Side-chain edits to a minibinder against a GCN5 family acetyltransferase

The target, a GCN5 family acetyltransferase from Pseudomonadota: MPRARVAAMMQEMPLIVARREGRITGFLMTTTRAMNADLPIVQAMFAAYHGTPDAYVYGPICVGEAERGKGLAQRMFAELRRLERGREGILFIRKDNQPSLRAHLKMGMKEVASFPFNGFDFAVYSYIG

The starting binder, 89 residues long: SSEELAYVLLFKGDIAGGGGKGAEPYGAGEENEVDEVLKLFRKVLKKRLPKIIKALKKDIKETKDKALKKFYEEQLKEAKELLKEVEAQ

The target's site included its N-terminal segment, a strand spanning L15 to R20, hydrophobic residues such as F27, I61 and F92, and several arginines. All structures and binding outcomes here came from computation, with nothing measured experimentally. Each variant was made from the baseline, meaning the best design so far, and compared with it. Residues belong to the binder unless marked as the target's.

The first edit was K12→F, in a loop. The starting binder had no reliable pose, so the lysine had no assignable contacts. The result was a predicted gain, and this variant became the baseline. F12 lay against target R94 and N97, with a backbone hydrogen bond to the latter. Replacing a positive charge near an arginine with a hydrophobic group probably helped the loop settle.

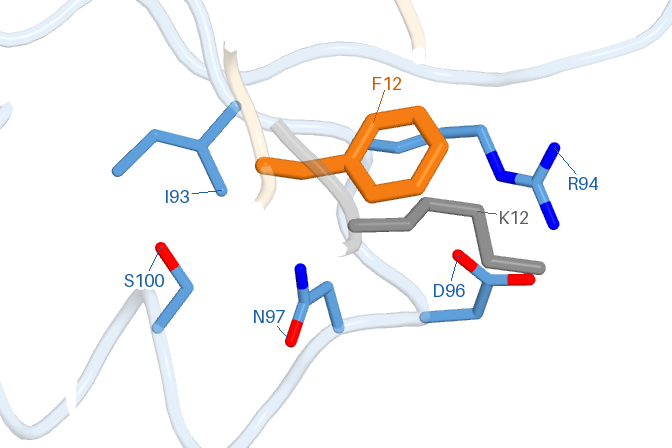
K12→F near target R94, N97 and S100, with the old side chain gray, the new one orange and target residues blue. The close-ups each come from a single predicted structure, whose polar contacts are dashed; the text follows the consensus of the predictions, so the two can differ.

Y7→A, L38→F and F71→Y changed one residue in each helix. Y7 had touched target P60 and F92, L38 target M1 and R3, and F71 target N118. Together they were predicted to be harmful and were dropped. No dependable pose remained. Losing the Y7 ring or crowding position 38 could explain this, but neither was isolated.

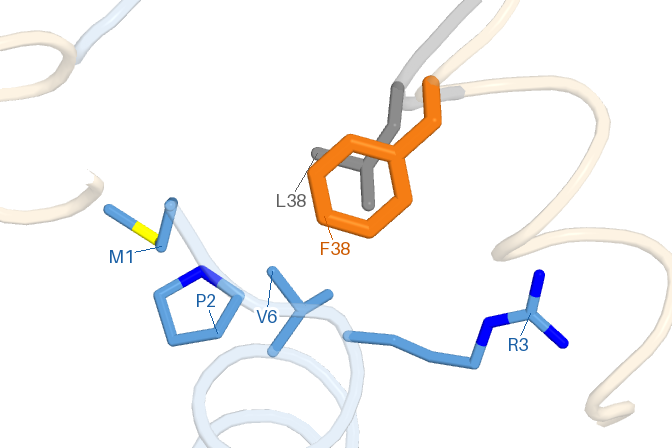
L38→F beside target M1, R3 and V6.

E36→M, in helix 2, replaced a glutamate that formed a salt bridge with target R19 and both touched target I24 and hydrogen-bonded to its backbone. Predicted binding was about the same, so the baseline stayed. Methionine kept only the packing, suggesting that the polar contacts were dispensable or offset by new contacts from the binder's strand.

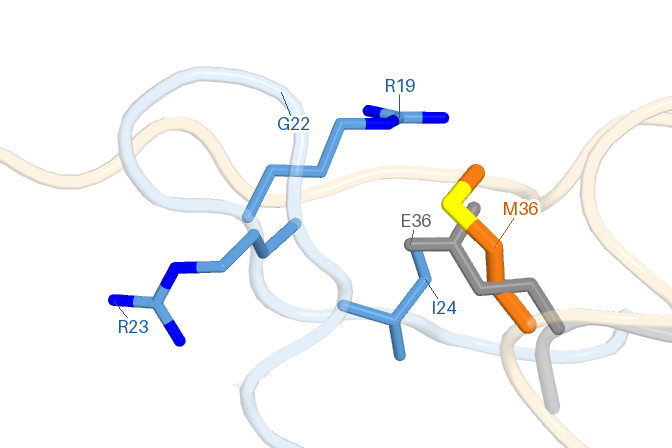
E36→M with target R19 and I24.

F12→L exchanged the ring lying against target R94 and N97 for a branched side chain. It was predicted to be harmless, but was not kept. Leucine retained both contacts and the backbone hydrogen bond, so hydrophobic bulk seemed to matter more than aromaticity.

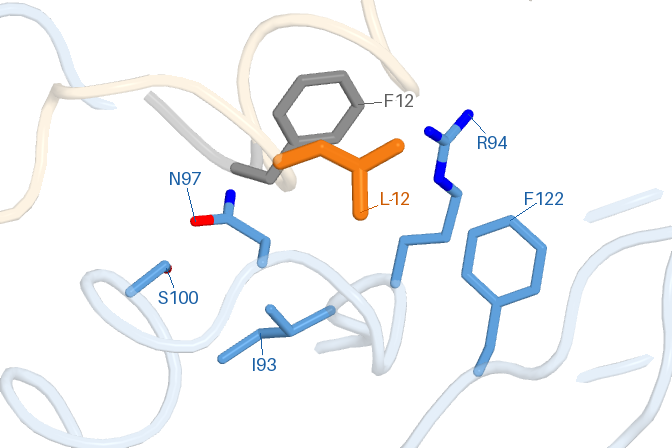
F12→L near target R94 and N97.

In helix 1, E3→Q neutralized a residue that rested on target P2 and paired with target R5. The prediction hardly moved, and E3 stayed. Glutamine only grazed target P2, suggesting that the salt bridge was not essential.

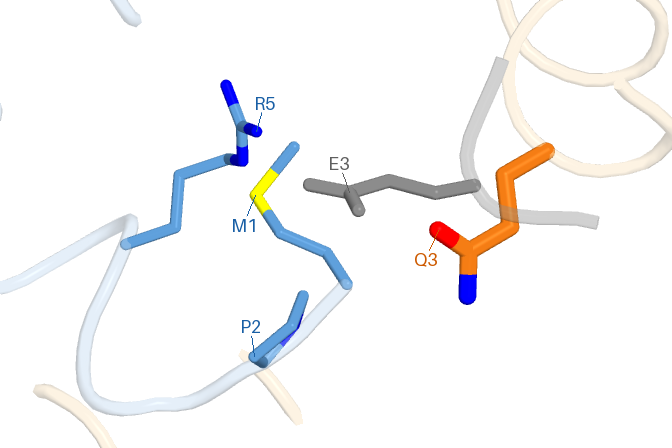
E3→Q beside target P2 and R5.

E3→D shortened that same glutamate while keeping its charge. This too was predicted to be harmless and was set aside. Aspartate merely brushed target M1, P2 and R5, again implying that little depended on the salt bridge.

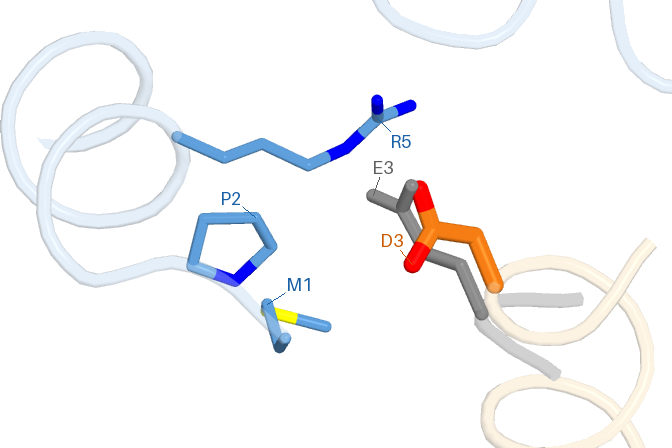
E3→D beside target M1, P2 and R5.

A16→S added a hydroxyl to a loop residue in faint contact with target G69 and Q74. There was no clear predicted change, and A16 remained. Serine skimmed those residues and target G71, apparently too peripheral to matter.

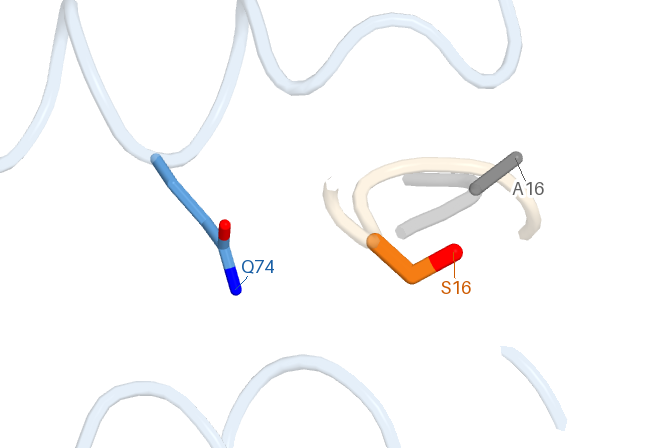
A16→S near target Q74, with the old binder overlaid on the new pose.

The next variant combined A28→V in a loop with E36→P and L40→D in helix 2. A28 had touched target P14, E36 target R19 and I24, and L40 target I24 through F27 plus C62. A large predicted loss ruled the set out, and the binder could no longer be placed reliably. Proline may have disrupted the helix, and aspartate probably suited the hydrophobic patch poorly, though the blame could not be divided.

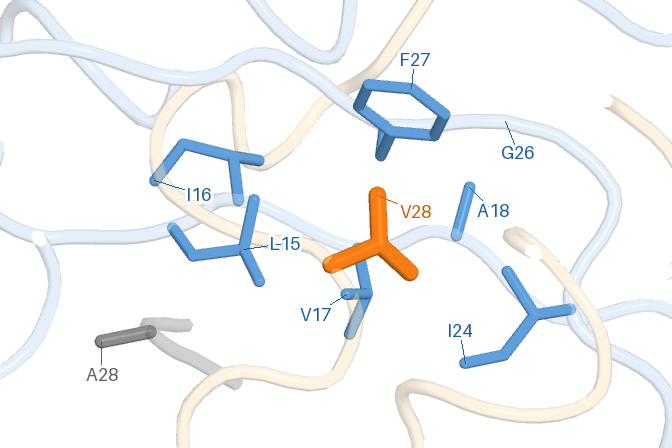
A28→V near target L15 and V17, with the variant overlaid on the earlier pose.

P25→V changed a strand residue resting on target R75 and M76. It was predicted to be helpful and was carried forward. V25 made a main-chain hydrogen bond with target R19, and E24 gained packing along target A18 to R20, although Y26 lost its backbone bond to target V17. Proline had also bonded to target R19 in some variants, so valine's preference for strands may be a better explanation than that bond alone.

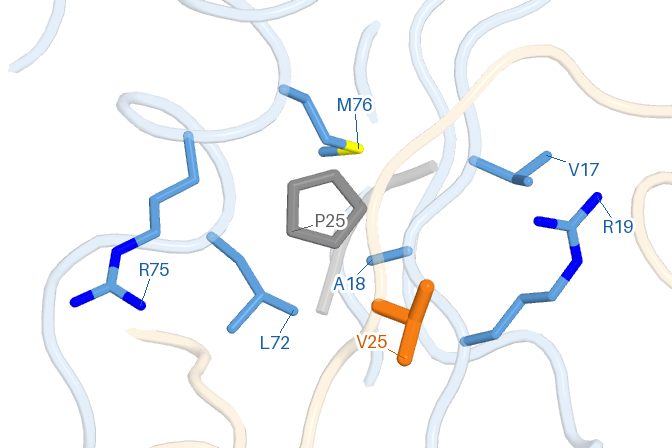
P25→V among target A18, R19, R75 and M76.

Next door, Y26→W enlarged a ring nestled against target A18, L72, R75 and M76. This brought a predicted loss, so tyrosine stayed. Tryptophan touched target R75 and E79, while E24 lost contacts. The larger ring probably fitted poorly and disturbed the strand.

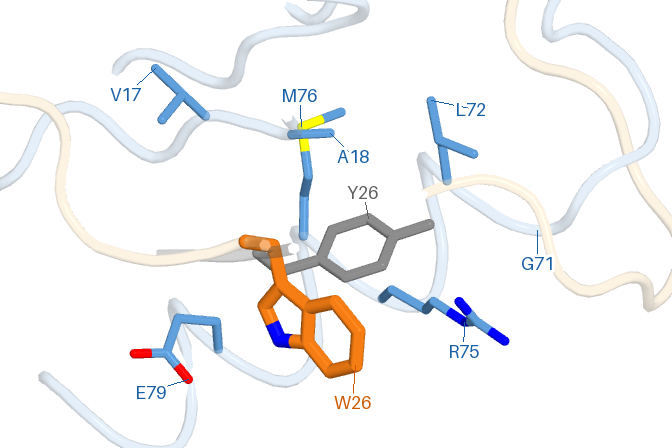
Y26→W among target L72, R75, M76 and E79.

E4→R, E30→P and E36→K removed three glutamates. E4 in helix 1 had grazed target L39 to I41, loop residue E30 had grazed target M10 and R19, and E36 had contacted target R23 and I24. The combination was predicted to be very harmful and was discarded. No trustworthy pose emerged. Adding positive charge against an arginine-rich surface was a plausible cause, as was the proline's backbone constraint.

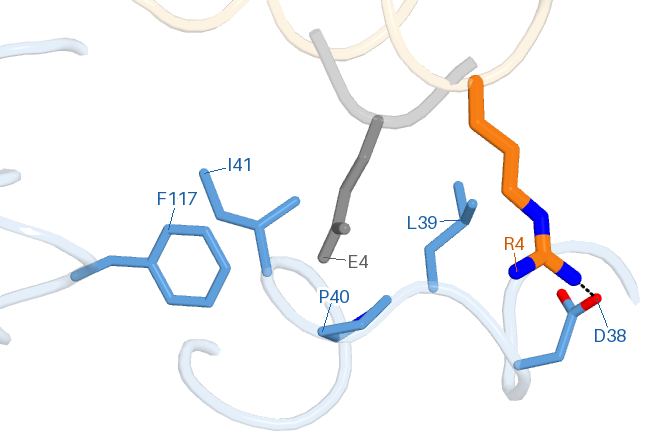
E4→R near target L39, P40 and I41.

E4→L altered just the glutamate skirting target L39 to I41. It was neutral in the prediction and was not adopted. Leucine found no lasting contact, so its hydrophobic surface apparently went unused.

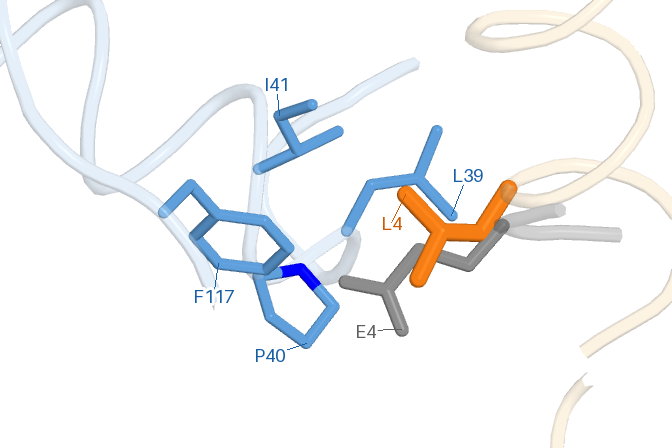
E4→L near target P40, I41 and F117.

E31→L and E33→D came together in helix 2, where E31 had lightly touched target R3, A7 and M10, and E33 had paired with target R19. A predicted loss left the baseline in place. D33 kept the salt bridge, L31 only brushed target R3 and A7, and E24 traded packing for a backbone bond. These contacts did not clearly explain the loss.

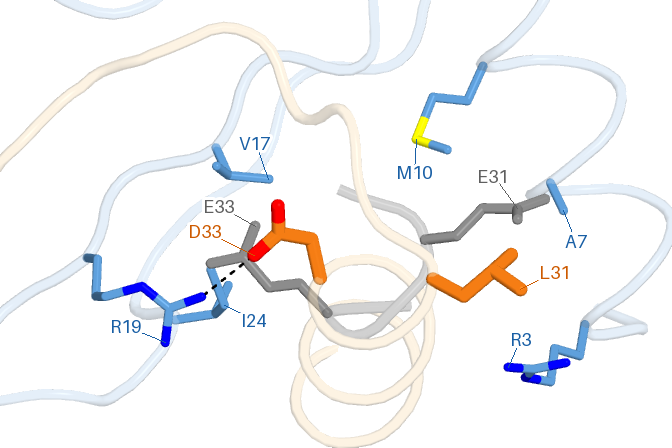
E31→L and E33→D with target R3, A7 and R19.

G18→Y put a ring on a loop residue that scarcely reached target G69. The edit was predicted to be harmless, and glycine was retained. Tyrosine leaned on target K106, a contact that seemingly added little.

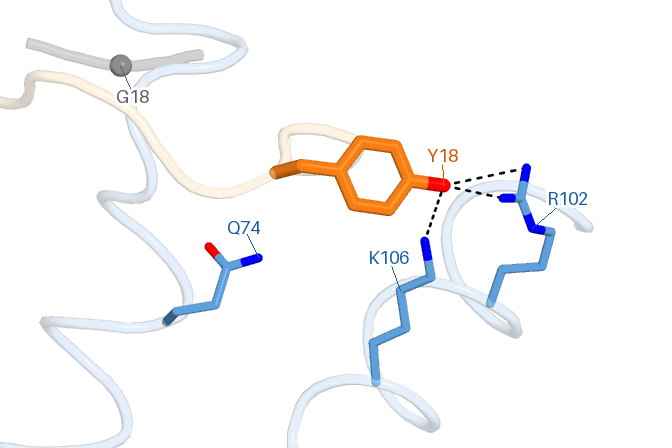
G18→Y near target R102 and K106, with the old binder overlaid on the new pose.

G27→R replaced a strand glycine whose backbone bonded to that of target V17. A predicted gain made this the baseline. Arginine lay against target P14 and L83, and the pose shifted, giving G20 and K21 new backbone hydrogen bonds while E24 lost packing. The arginine's long aliphatic stem may have mattered more than its charge.

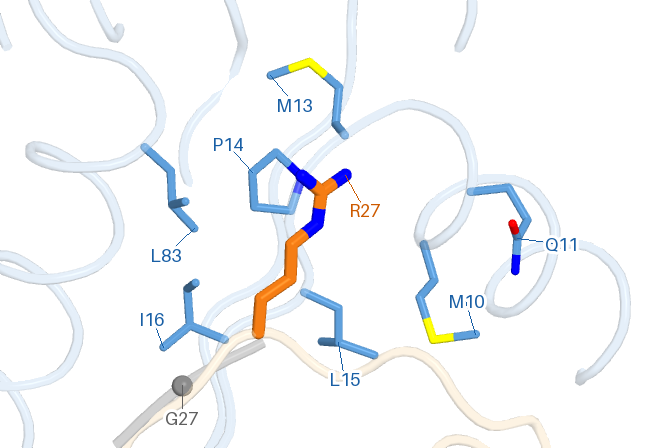
G27→R with target P14 and L83.

Y7→F, G22→D and F41→Y spanned helix 1, the loop and helix 2. Y7 had touched target M1, G59, P60 and F92, G22 had grazed target R19 and R20, and F41 had rested on target M1 and F27. The trio was predicted to be helpful, and all were kept. F7 held the old contacts except target M1, D22 formed a salt bridge with target R20, and Y41 added a hydrogen bond to the backbone of target M1. New polar contacts with largely preserved packing probably helped, though no edit could be credited alone.

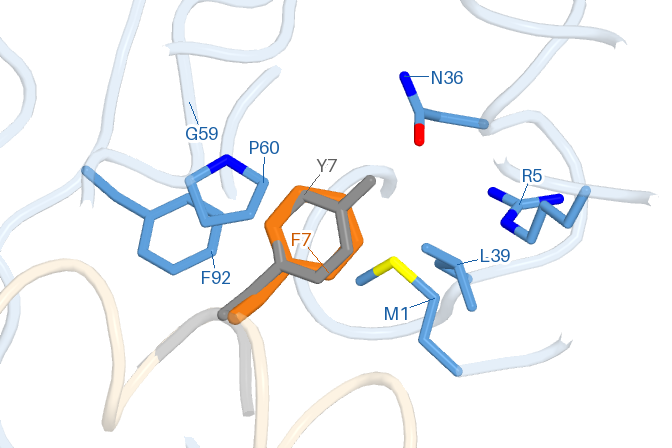
Y7→F among target G59, P60 and F92.

G20→K was paired with I52→T. The backbone of loop residue G20 had bonded to target K70 and R75, while I52 in helix 2 had no persistent target contact. The pair gave a predicted gain and was adopted. K20 only skimmed target R75 and T52 stayed off the interface, but F12 gained a backbone bond with target I61 and packing on target V63. The benefit may have come indirectly, through loop rearrangement.

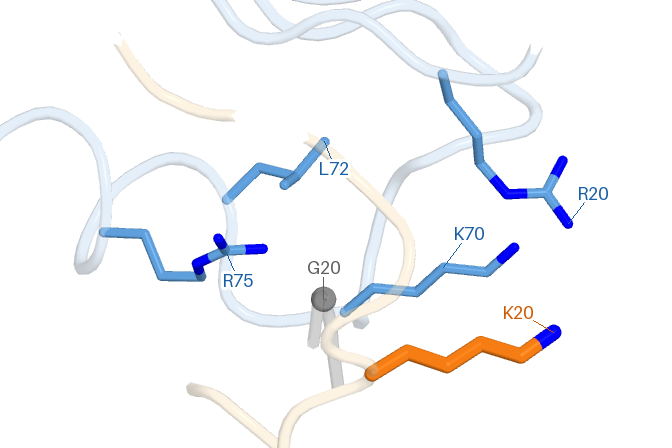
G20→K near target K70 and R75.

That variant was the best overall, a large predicted gain over the start with a confidently modelled interface. It carried Y7→F, K12→F, G20→K, G22→D, P25→V, G27→R, F41→Y and I52→T.

Its sequence: SSEELAFVLLFFGDIAGGGKKDAEVYRAGEENEVDEVLKLYRKVLKKRLPKTIKALKKDIKETKDKALKKFYEEQLKEAKELLKEVEAQ

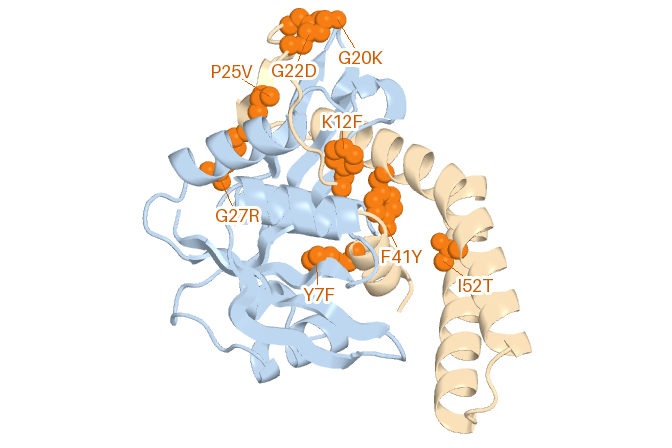
The final complex, with the target pale blue, the binder pale orange and side chains that differ from the start as orange spheres.

The predictions favored a hydrophobic cluster of F7, F11 and F12 around the target strands bearing I61 and F92, with leucine also tolerated at 12. They favored a binder strand paired with target V17 to R19, carrying valine at 25, tyrosine at 26 and arginine at 27. In the best model, V37, L40 and Y41 covered the patch around target F27, while acids at 22, 31, 33, 35 and 36 met target R20, R3 and R19, although most of these were never tested singly. Positions 3, 4, 16 and 18 tolerated the single edits tried. The predictions disfavored lysine at 12 and tryptophan at 26. Less certainly, because the edits came in groups, they also argued against removing the ring at 7, putting proline in helix 2, placing a charge at 40, or turning interface acids into bases.